# Side-chain choices in a minibinder for a Bdellovibrio B box protein

The binder covers a surface of loops, short strands and helices on a B box-type domain-containing protein from Bdellovibrio, where charged side chains lie among hydrophobic ones. The 90-residue minibinder meets it mainly with two helices and a strand. All structures here are computed, and every effect on binding is a prediction drawn from them rather than a measurement.

Target sequence: MSSTCCVCQKPKATLQCGCCKEAVCKNCAQFLEEGRFSFMTKVPELLSFGAYCTPCFDFKVMPEVEAYDADLEAARNIAVFFKDQSKETRNFKRTEKAFKVVDCEDREETLLRLAFFAVQAKFNAIIDVEITSKKVRNGAYQTHLWSGTAIPTNYTSRR

Starting binder sequence: NIEELELRIEFVEKNIKKALKDREEAIAEIARGQREGRLEEIVTMRLGNGPIFRIKVKNMKKGKFAFRFELRFLRKALRRLRERLEAALQ

Modelled complex:
């Protein structure tokens, strides 16, 4: 038995918008990929639903998706200084507690997750970056799990 | 809801196909820009439903690695949805 779709008004709604709780048909529903926001420590409830009606998606969900995507883009471009670059960062503030990530699938993901935390906390750089790995066997395959630490700080390029 | 799971699987499958196509196009643009000497040109790109980023042609090797993250979570999402659908059908 189908309900009236809150978008097109036709009696073929078989889904429910997680945001407004109205019935929506498959042609008017929007979806998000599960795990898309995996870099967030806590995914907002608004972004956690299985289906959305078009109005809620366009007006409430998409702005948050765009903000997340912008932070991820900023994280890809953050200033990064590894621990062996201590001369380059000797005057940087180290007042913040270091970020730590564990069990990442590769070095680049580890770095990006640390950078994302810094961007979320409104910093433009990470310093004293250390990234390590350990071997893990899974049957015939040998893989690595990656971990890292970094101190977030603000960097100015006046010099 | 079985119908919801099937629709979400279809959605993720489309996004994987789009991401793979976008990756191939990015690789081709790197090769084209390198042949044409446009190494300092900045290209704007989006991978499926993923983030938009801007990168110099000479640095688009980094764009290839960024596609790994998109494909990684999409493939995990697909696996989890298929597992949930299988469980719901039992």
């Amino acid at each position: 038995m189908s309900s009236t779709c809150c978008v097109c008004q036709k009696p073929k709604a078989t889904l429910q918008c997680g945001c407004c709780k109205e019935a929506v048909c498959k042609n008017c529903a929007q979806f998000l990929e599960e795990g898309r926001f995996s870099f967030m420590t806590k995914v907002p409830e608004l972004l956690s639903f299985g289906a959305y009606c078009t109005p809620c998606f366009d007006f409430k969900v998409m702005p948050e998706v765009e903000a997340y995507d912008a932070d991820l883009e900023a994280a890809r471009n953050i200033a990064v200084f590894f621990k062996d670059q201590s001369k380059e960062t000797r005057n940087f503030k180290r007042t913040e507690k270091a970020f730590k990530v564990v069990d990442c699938e590769d070095r680049e993901e580890t770095l990006l997750r640390l950078a994302f935390f810094a961007v979320q906390a409104k910093f433009n750089a990470i310093i004293d970056v250390e990234i390590t790995s350990k071997k893990v066997r899974n049957g015939a395959y040998q893989t690595h799990l990656w971990s890292g630490t970094a101190i977030p700080t603000n960097y100015t390029s006046r010099r | 809801n079985i119908e919801e799971l099937e629709l979400r699987i279809e959605f993720v499958e489309k996004n994987i196909k789009k991401a793979l196509k976008d990756r191939e196009e990015a690789i081709a643009e790197i090769a084209r820009g390198q042949r044409e000497g446009r190494l300092e040109e900045i290209v704007t790109m989006r991978l499926g439903n993923g983030p938009i980023f801007r990168i110099k042609v000479k640095n688009m090797k980094k764009g290839k690695f960024a596609f790994r993250f998109e494909l990684r979570f999409l493939r995990k999402a697909l696996r989890r949805l298929r597992e949930r659908l299988e469980a719901a059908l039992q």

Each step mutates the parent sequence, meaning the best design so far, and is compared with it.

## 1. R72Y

Arg72, in the binder's second helix, forms salt bridges with target Glu105, Asp106 and Glu109. What happens when tyrosine replaces it?

Prediction: The mutation is predicted to diminish binding and is dropped. Tyr72 hydrogen-bonds to Glu105, but the salt bridges disappear. A neutral ring probably cannot replace a positive charge in this acidic cluster.

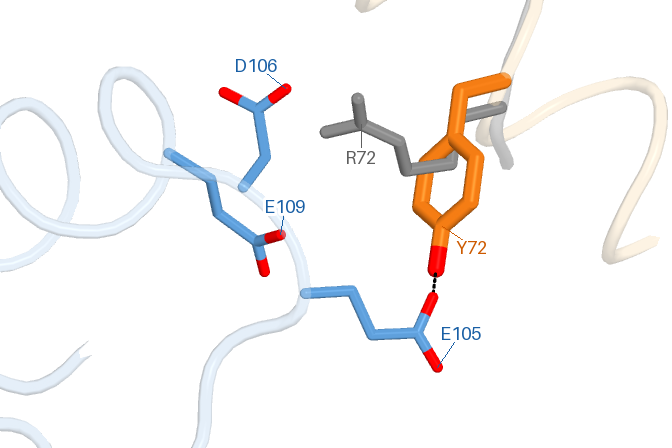
R72Y near target Glu105, Asp106 and Glu109, with the old side chain gray, the new one orange and target residues blue. Here and below, any dashes link polar atoms that lie close in one sampled model; a bond that most other predictions lack is treated as absent in the text.

## 2. A66D and R68K

In the same helix, Ala66 grazes target Arg76, while Arg68 pairs with target Asp106. How do aspartate and lysine fare in their places?

Prediction: Binding is predicted to stay about level, so the parent sequence stands. Asp66 finds no lasting partner, while Lys68 pairs with target Asp106 and Glu108. Lysine plausibly preserves the role of arginine's charge.

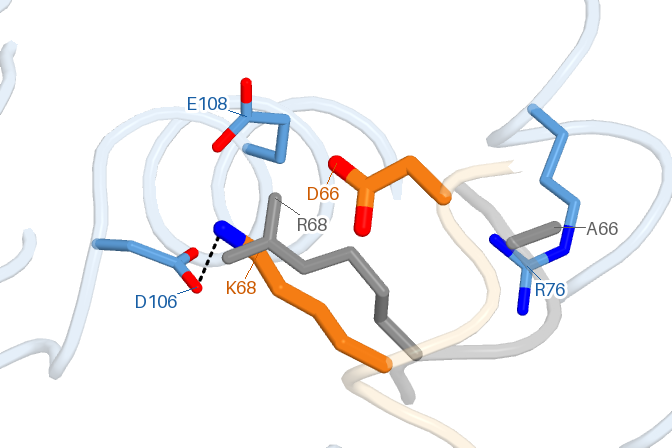
A66D and R68K with target Arg76, Asp106 and Glu108.

## 3. A77K

Ala77, in the second helix, rests against target Glu34. What does a lysine do here?

Prediction: A77K is predicted to diminish binding sharply and is discarded. The binder can no longer be placed reliably on the target. Although lysine complements glutamate in charge, there may be room here only for a small side chain.

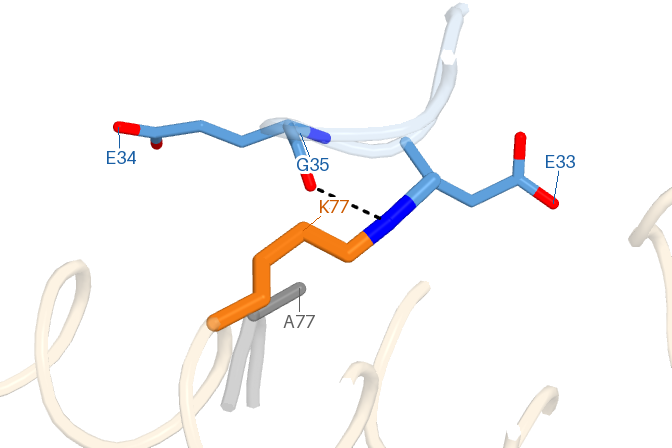
A77K beside target Glu33, Glu34 and Gly35.

## 4. F11I

Phe11, in the binder's first helix, lies against target Phe31, Leu32 and Glu33. How does isoleucine compare?

Prediction: Isoleucine is predicted to diminish binding, so the parent is unchanged. Ile11 reaches only Phe31, and binder Arg8 loses contact with target Gly50. Lost packing need not be the cause: isoleucine branches close to the backbone, which may suit this helical site poorly.

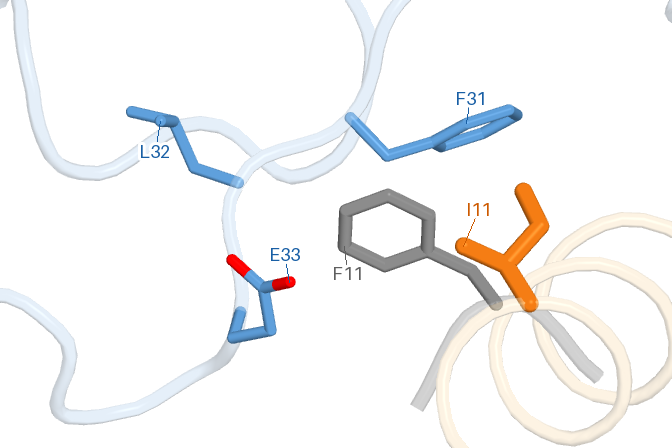
F11I with target Phe31, Leu32 and Glu33.

## 5. P51Y

Pro51, in the binder's second strand, sits against target Asp69. What follows from putting tyrosine there?

Prediction: Little change in binding is expected, and proline stays. Tyr51 keeps the Asp69 contact and hydrogen-bonds to target Arg36, while binder Arg80 gains a salt bridge to target Glu34. Why these additions bring no benefit is unclear.

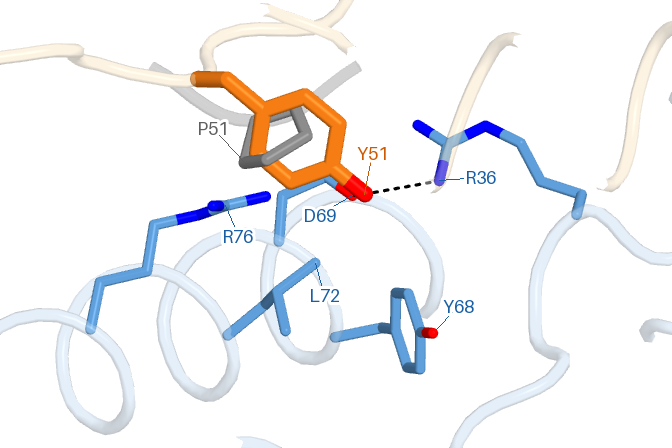
P51Y among target Arg36, Tyr68, Asp69, Leu72 and Arg76.

## 6. F69L

Phe69, in the second helix, leans on target Glu109. What is the effect of the smaller leucine?

Prediction: F69L is predicted to boost binding and joins the parent sequence. Leu69 contacts target Phe39 as well as Glu109. Binder Phe65 now also meets Glu109, binder Arg8 pairs with target Glu34, and binder Lys62 hydrogen-bonds to the backbone of target Arg76. Leucine may let the helix settle more snugly.

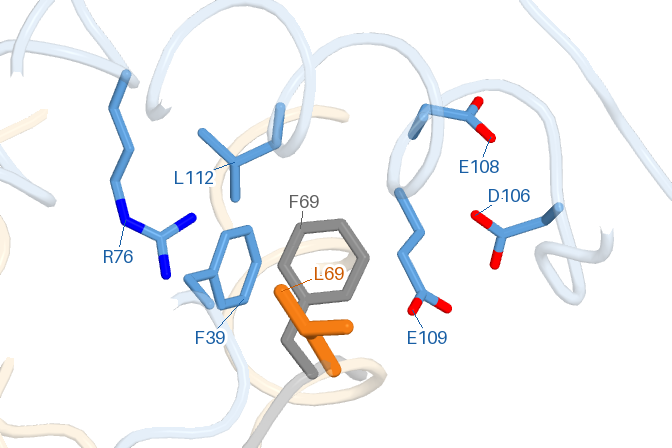
F69L with target Phe39, Arg76, Asp106, Glu108, Glu109 and Leu112.

## 7. F73L

One helical turn along, binder Phe73 lies against target Ser38 and Phe39. What does the same swap to leucine do here?

Prediction: Predicted binding is essentially unchanged, and the mutation is not kept. Leu73 only skims target Ser38 and Arg113, which suggests that the ring's packing contributes little.

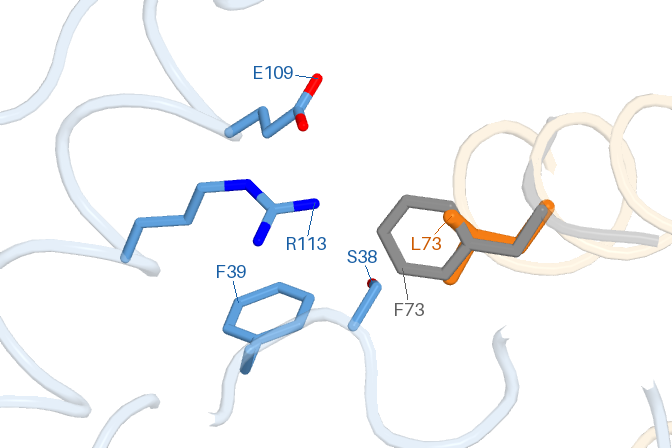
F73L near target Ser38, Phe39, Glu109 and Arg113.

## 8. R54P

Arg54, in the second strand, makes only glancing contact with target Glu73. How does proline fare?

Prediction: Proline is predicted to diminish binding and is set aside. It has no stable target contact. Binder Phe53 and Lys62 both lose hold of target Arg76, and binder Arg8 loses its salt bridge. Removing a positive charge near Glu73 may matter, and proline could also distort the strand.

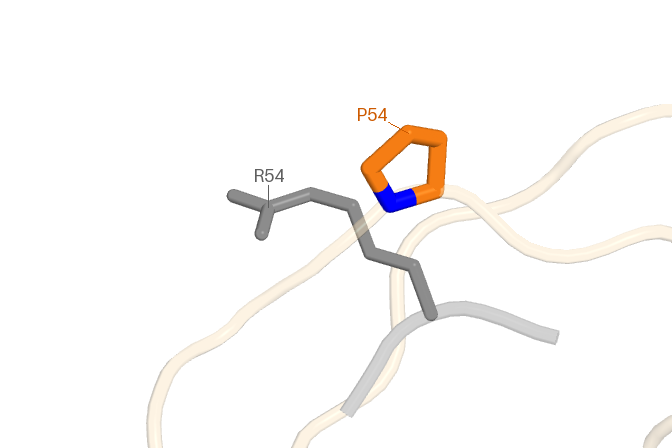
R54P, with the old binder laid onto the new pose and no target residue near enough to draw.

## 9. G50Y and F53M

On that strand, Gly50 brushes target Arg36 and Phe53 rests on target Arg76. What happens with tyrosine and methionine, respectively?

Prediction: Together they are predicted to diminish binding, and neither is retained. Neither holds a target contact, and the binder shifts, losing first-helix interactions with target Glu33, Glu34 and Gly50. Added bulk at binder position 50 or the lost ring at 53 could be responsible.

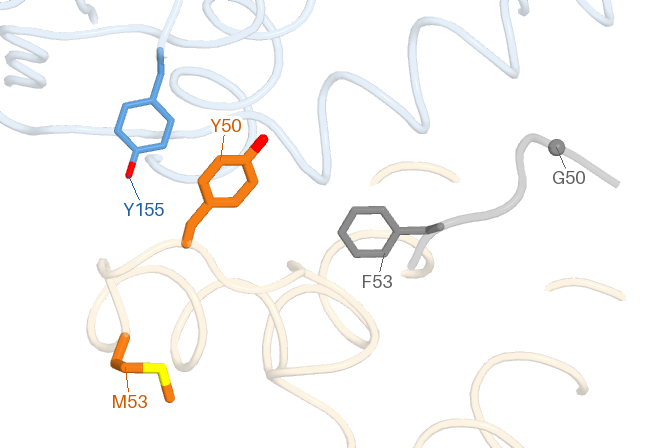
G50Y and F53M with target Tyr155, the old binder overlaid on the new pose.

## 10. R54Y

Binder Arg54 still sits just within reach of target Glu73. What if it becomes tyrosine?

Prediction: This mutation is predicted to diminish binding, so arginine remains. Tyr54 has no consistent partner, and binder Lys62, Phe65 and Leu69 lose contacts, though binder Asn1 gains a hydrogen bond to the backbone of target Thr14. Since tyrosine generally suits strands, the loss it shares with proline points to arginine's charge.

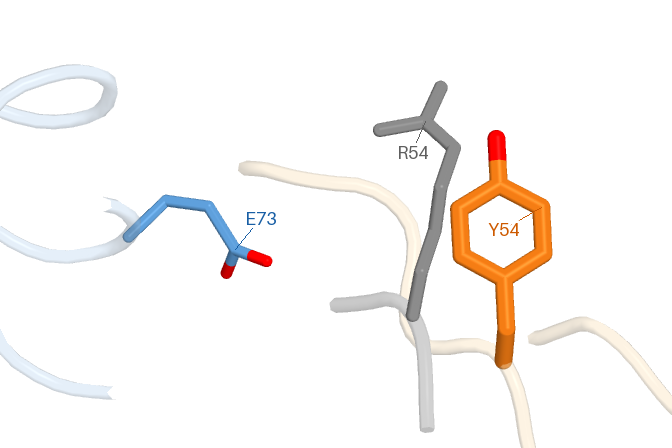
R54Y with target Glu73.

## 11. E3F

Glu3, early in the first helix, hydrogen-bonds to target Thr14. How does phenylalanine compare?

Prediction: E3F is predicted to diminish binding and is left behind. Phe3 rests on Thr14 without the hydrogen bond, and the helix loses packing against target Phe31 and Leu32. The polar contact may help align this end of the binder.

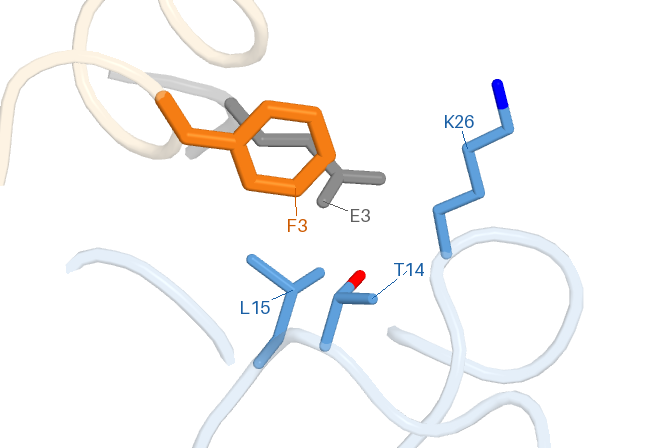
E3F near target Thr14, Leu15 and Lys26.

## 12. E70R

Glu70, in the second helix, lies close to target Glu33. What does reversing its charge with arginine do?

Prediction: The reversal is predicted to boost binding and is carried forward. Arg70 forms a salt bridge with Glu33. Turning repulsion into attraction apparently outweighs both the nearby positive charge of target Arg36 and the loss of contacts from binder Glu4 and Asn15.

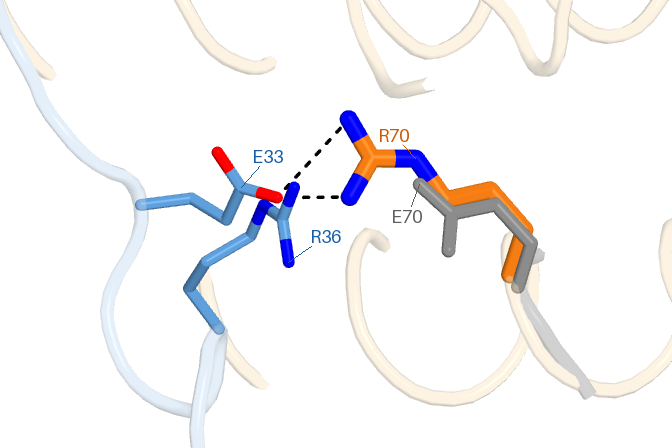
E70R beside target Glu33 and Arg36.

## 13. P51Y and K62I

Binder Pro51 contacts target Asp69, while Lys62, in the second helix, lightly touches target Arg76 and Asn77. What comes of tyrosine at 51 with isoleucine at 62?

Prediction: The pair is predicted to diminish binding greatly and is rejected. Tyr51 spreads over target Asp69, Leu72 and Arg76, and contacts appear elsewhere, but Ile62 holds none. The contacts do not explain so large a loss. P51Y alone is neutral in an earlier parent, so suspicion falls on K62I or the combination.

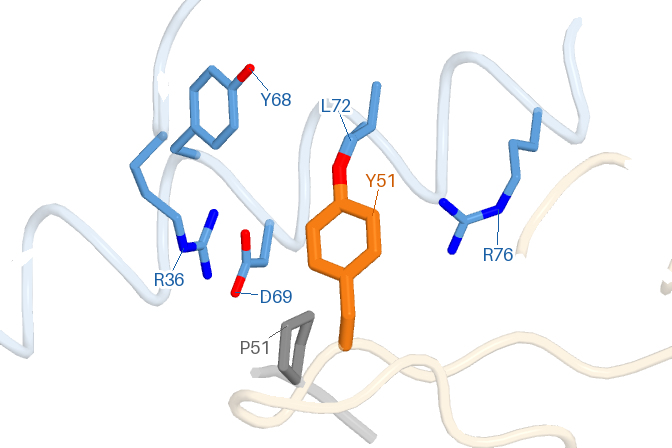
P51Y with target Arg36, Tyr68, Asp69, Leu72 and Arg76.

## 14. R68E and F73M

Binder Arg68 forms salt bridges with target Asp106 and Glu108, and binder Phe73 meets target Phe39. How do glutamate at 68 and methionine at 73 fare?

Prediction: Binding is predicted to hold roughly steady, leaving the parent as it is. Glu68 has no persistent contact, and Met73 only grazes target Glu34, Ser38, Glu109 and Arg113. The Arg68 salt bridges may be dispensable, unless methionine offsets their loss.

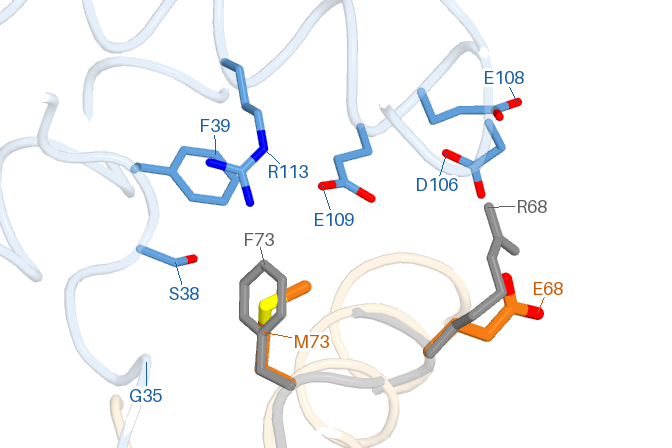
R68E and F73M with target Gly35, Ser38, Phe39, Asp106, Glu108, Glu109 and Arg113.

## 15. F73R

Binder Phe73 rests against target Phe39. What happens when arginine takes its place?

Prediction: Arginine is predicted to diminish binding and is not adopted. Arg73 pairs with target Glu33 and lies against target Gly35 and the positively charged Arg36, while binder Arg70 loses its own bridge to Glu33. The two binder arginines probably compete for one partner.

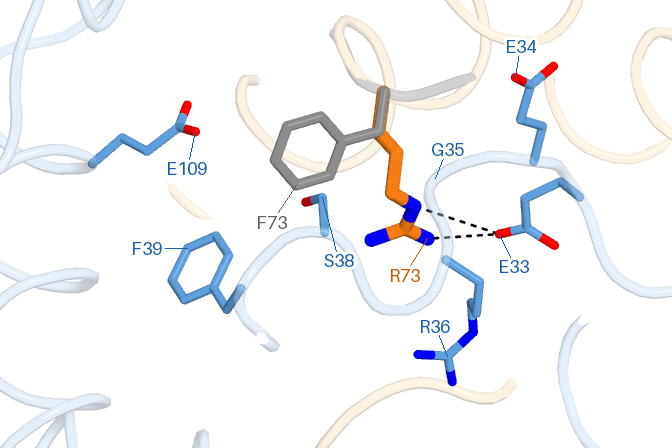
F73R among target Glu33, Glu34, Gly35, Arg36, Ser38, Phe39 and Glu109.

## 16. F11A and F73L

Binder Phe11 covers target Phe31, Leu32 and Glu33, and binder Phe73 contacts target Phe39. What follows when they become alanine and leucine, respectively?

Prediction: The two mutations are predicted to boost binding, and both enter the parent sequence. Ala11 touches only Phe31, while Leu73 skims target Glu34, Gly35, Ser38 and Arg113, so contacts do not account for the gain. Alanine favors helices more than isoleucine does, which might explain the contrast with step 4, but this step does not separate the two mutations.

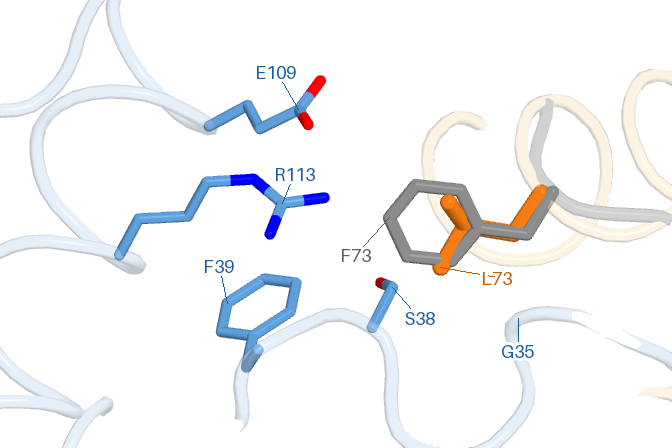
F73L with target Gly35, Ser38, Phe39, Glu109 and Arg113.

## 17. G63A and L73F

In the second helix, Gly63 has no regular target partner, and Leu73 brushes target Glu34, Gly35, Ser38 and Arg113. What do alanine at 63 and a return to phenylalanine at 73 do?

Prediction: No appreciable change in binding is predicted, and the parent stands. Ala63 makes no lasting contact. Phe73 regains target Ser38 and Phe39, while binder Ala77 loses target Glu34. Together with step 7, this suggests that F11A supplies most of the gain in step 16.

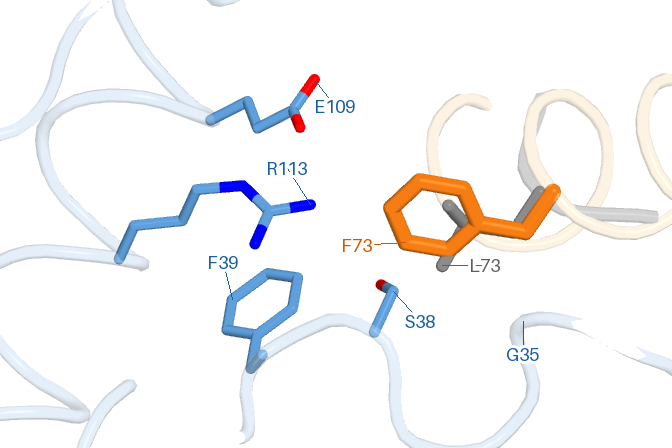
L73F near target Gly35, Ser38, Phe39, Glu109 and Arg113.

## 18. L74D and R80G

Also in the second helix, Leu74 lies against target Glu33 and Arg80 against target Glu34. What is the effect of aspartate at 74 with glycine at 80?

Prediction: This combination is predicted to diminish binding severely and is dropped. No dependable bound arrangement emerges. Aspartate may repel the target's glutamates and glycine may loosen the helix, but their shares cannot be separated.

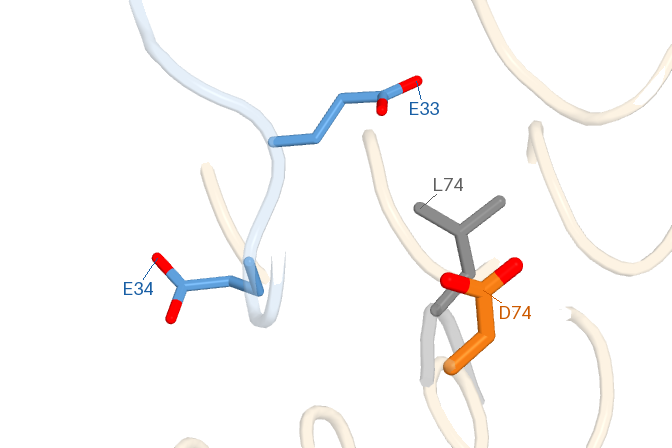
L74D beside target Glu33 and Glu34.

## The resulting design

The best design is the one from step 16, carrying F11A, F69L, E70R and F73L. It is predicted to bind far better than the starting sequence, and its interface is modeled with confidence.

Final binder sequence: NIEELELRIEAVEKNIKKALKDREEAIAEIARGQREGRLEEIVTMRLGNGPIFRIKVKNMKKGKFAFRLRLRLLRKALRRLRERLEAALQ

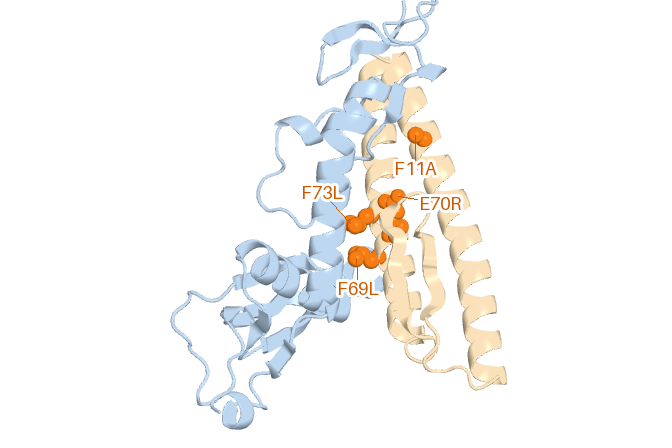
The whole final complex, with the target pale blue, the binder pale orange and side chains that differ from the start as orange spheres.

## What this target wants from a binder

The predictions favor a second helix that places positive charges opposite the target's acidic patches. Binder Arg72 engages target Glu105, Asp106 and Glu109, and binder Arg70 pairs with target Glu33. Binder Lys76 and Arg84 add salt bridges that no step tests, while Arg68 appears less important. Between these charges, the favored side chains are nonpolar and modest in size: leucine at 69 against target Phe39, alanine at 77 and probably leucine at 74. Position 73 accepts either leucine or phenylalanine.

On the binder's first helix, the predictions favor Glu3 as a hydrogen-bond partner for target Thr14 and, probably, alanine at 11 against target Phe31. On its second strand they favor Arg54 and, less certainly, Phe53 against target Arg76.

They disfavor a long side chain at binder position 77, isoleucine at 11, a competing arginine at 73, and removal of the charge at 54 or 72. The pairs G50Y with F53M, P51Y with K62I, and L74D with R80G are also best avoided. On this surface, extra contacts alone do not reliably boost predicted binding.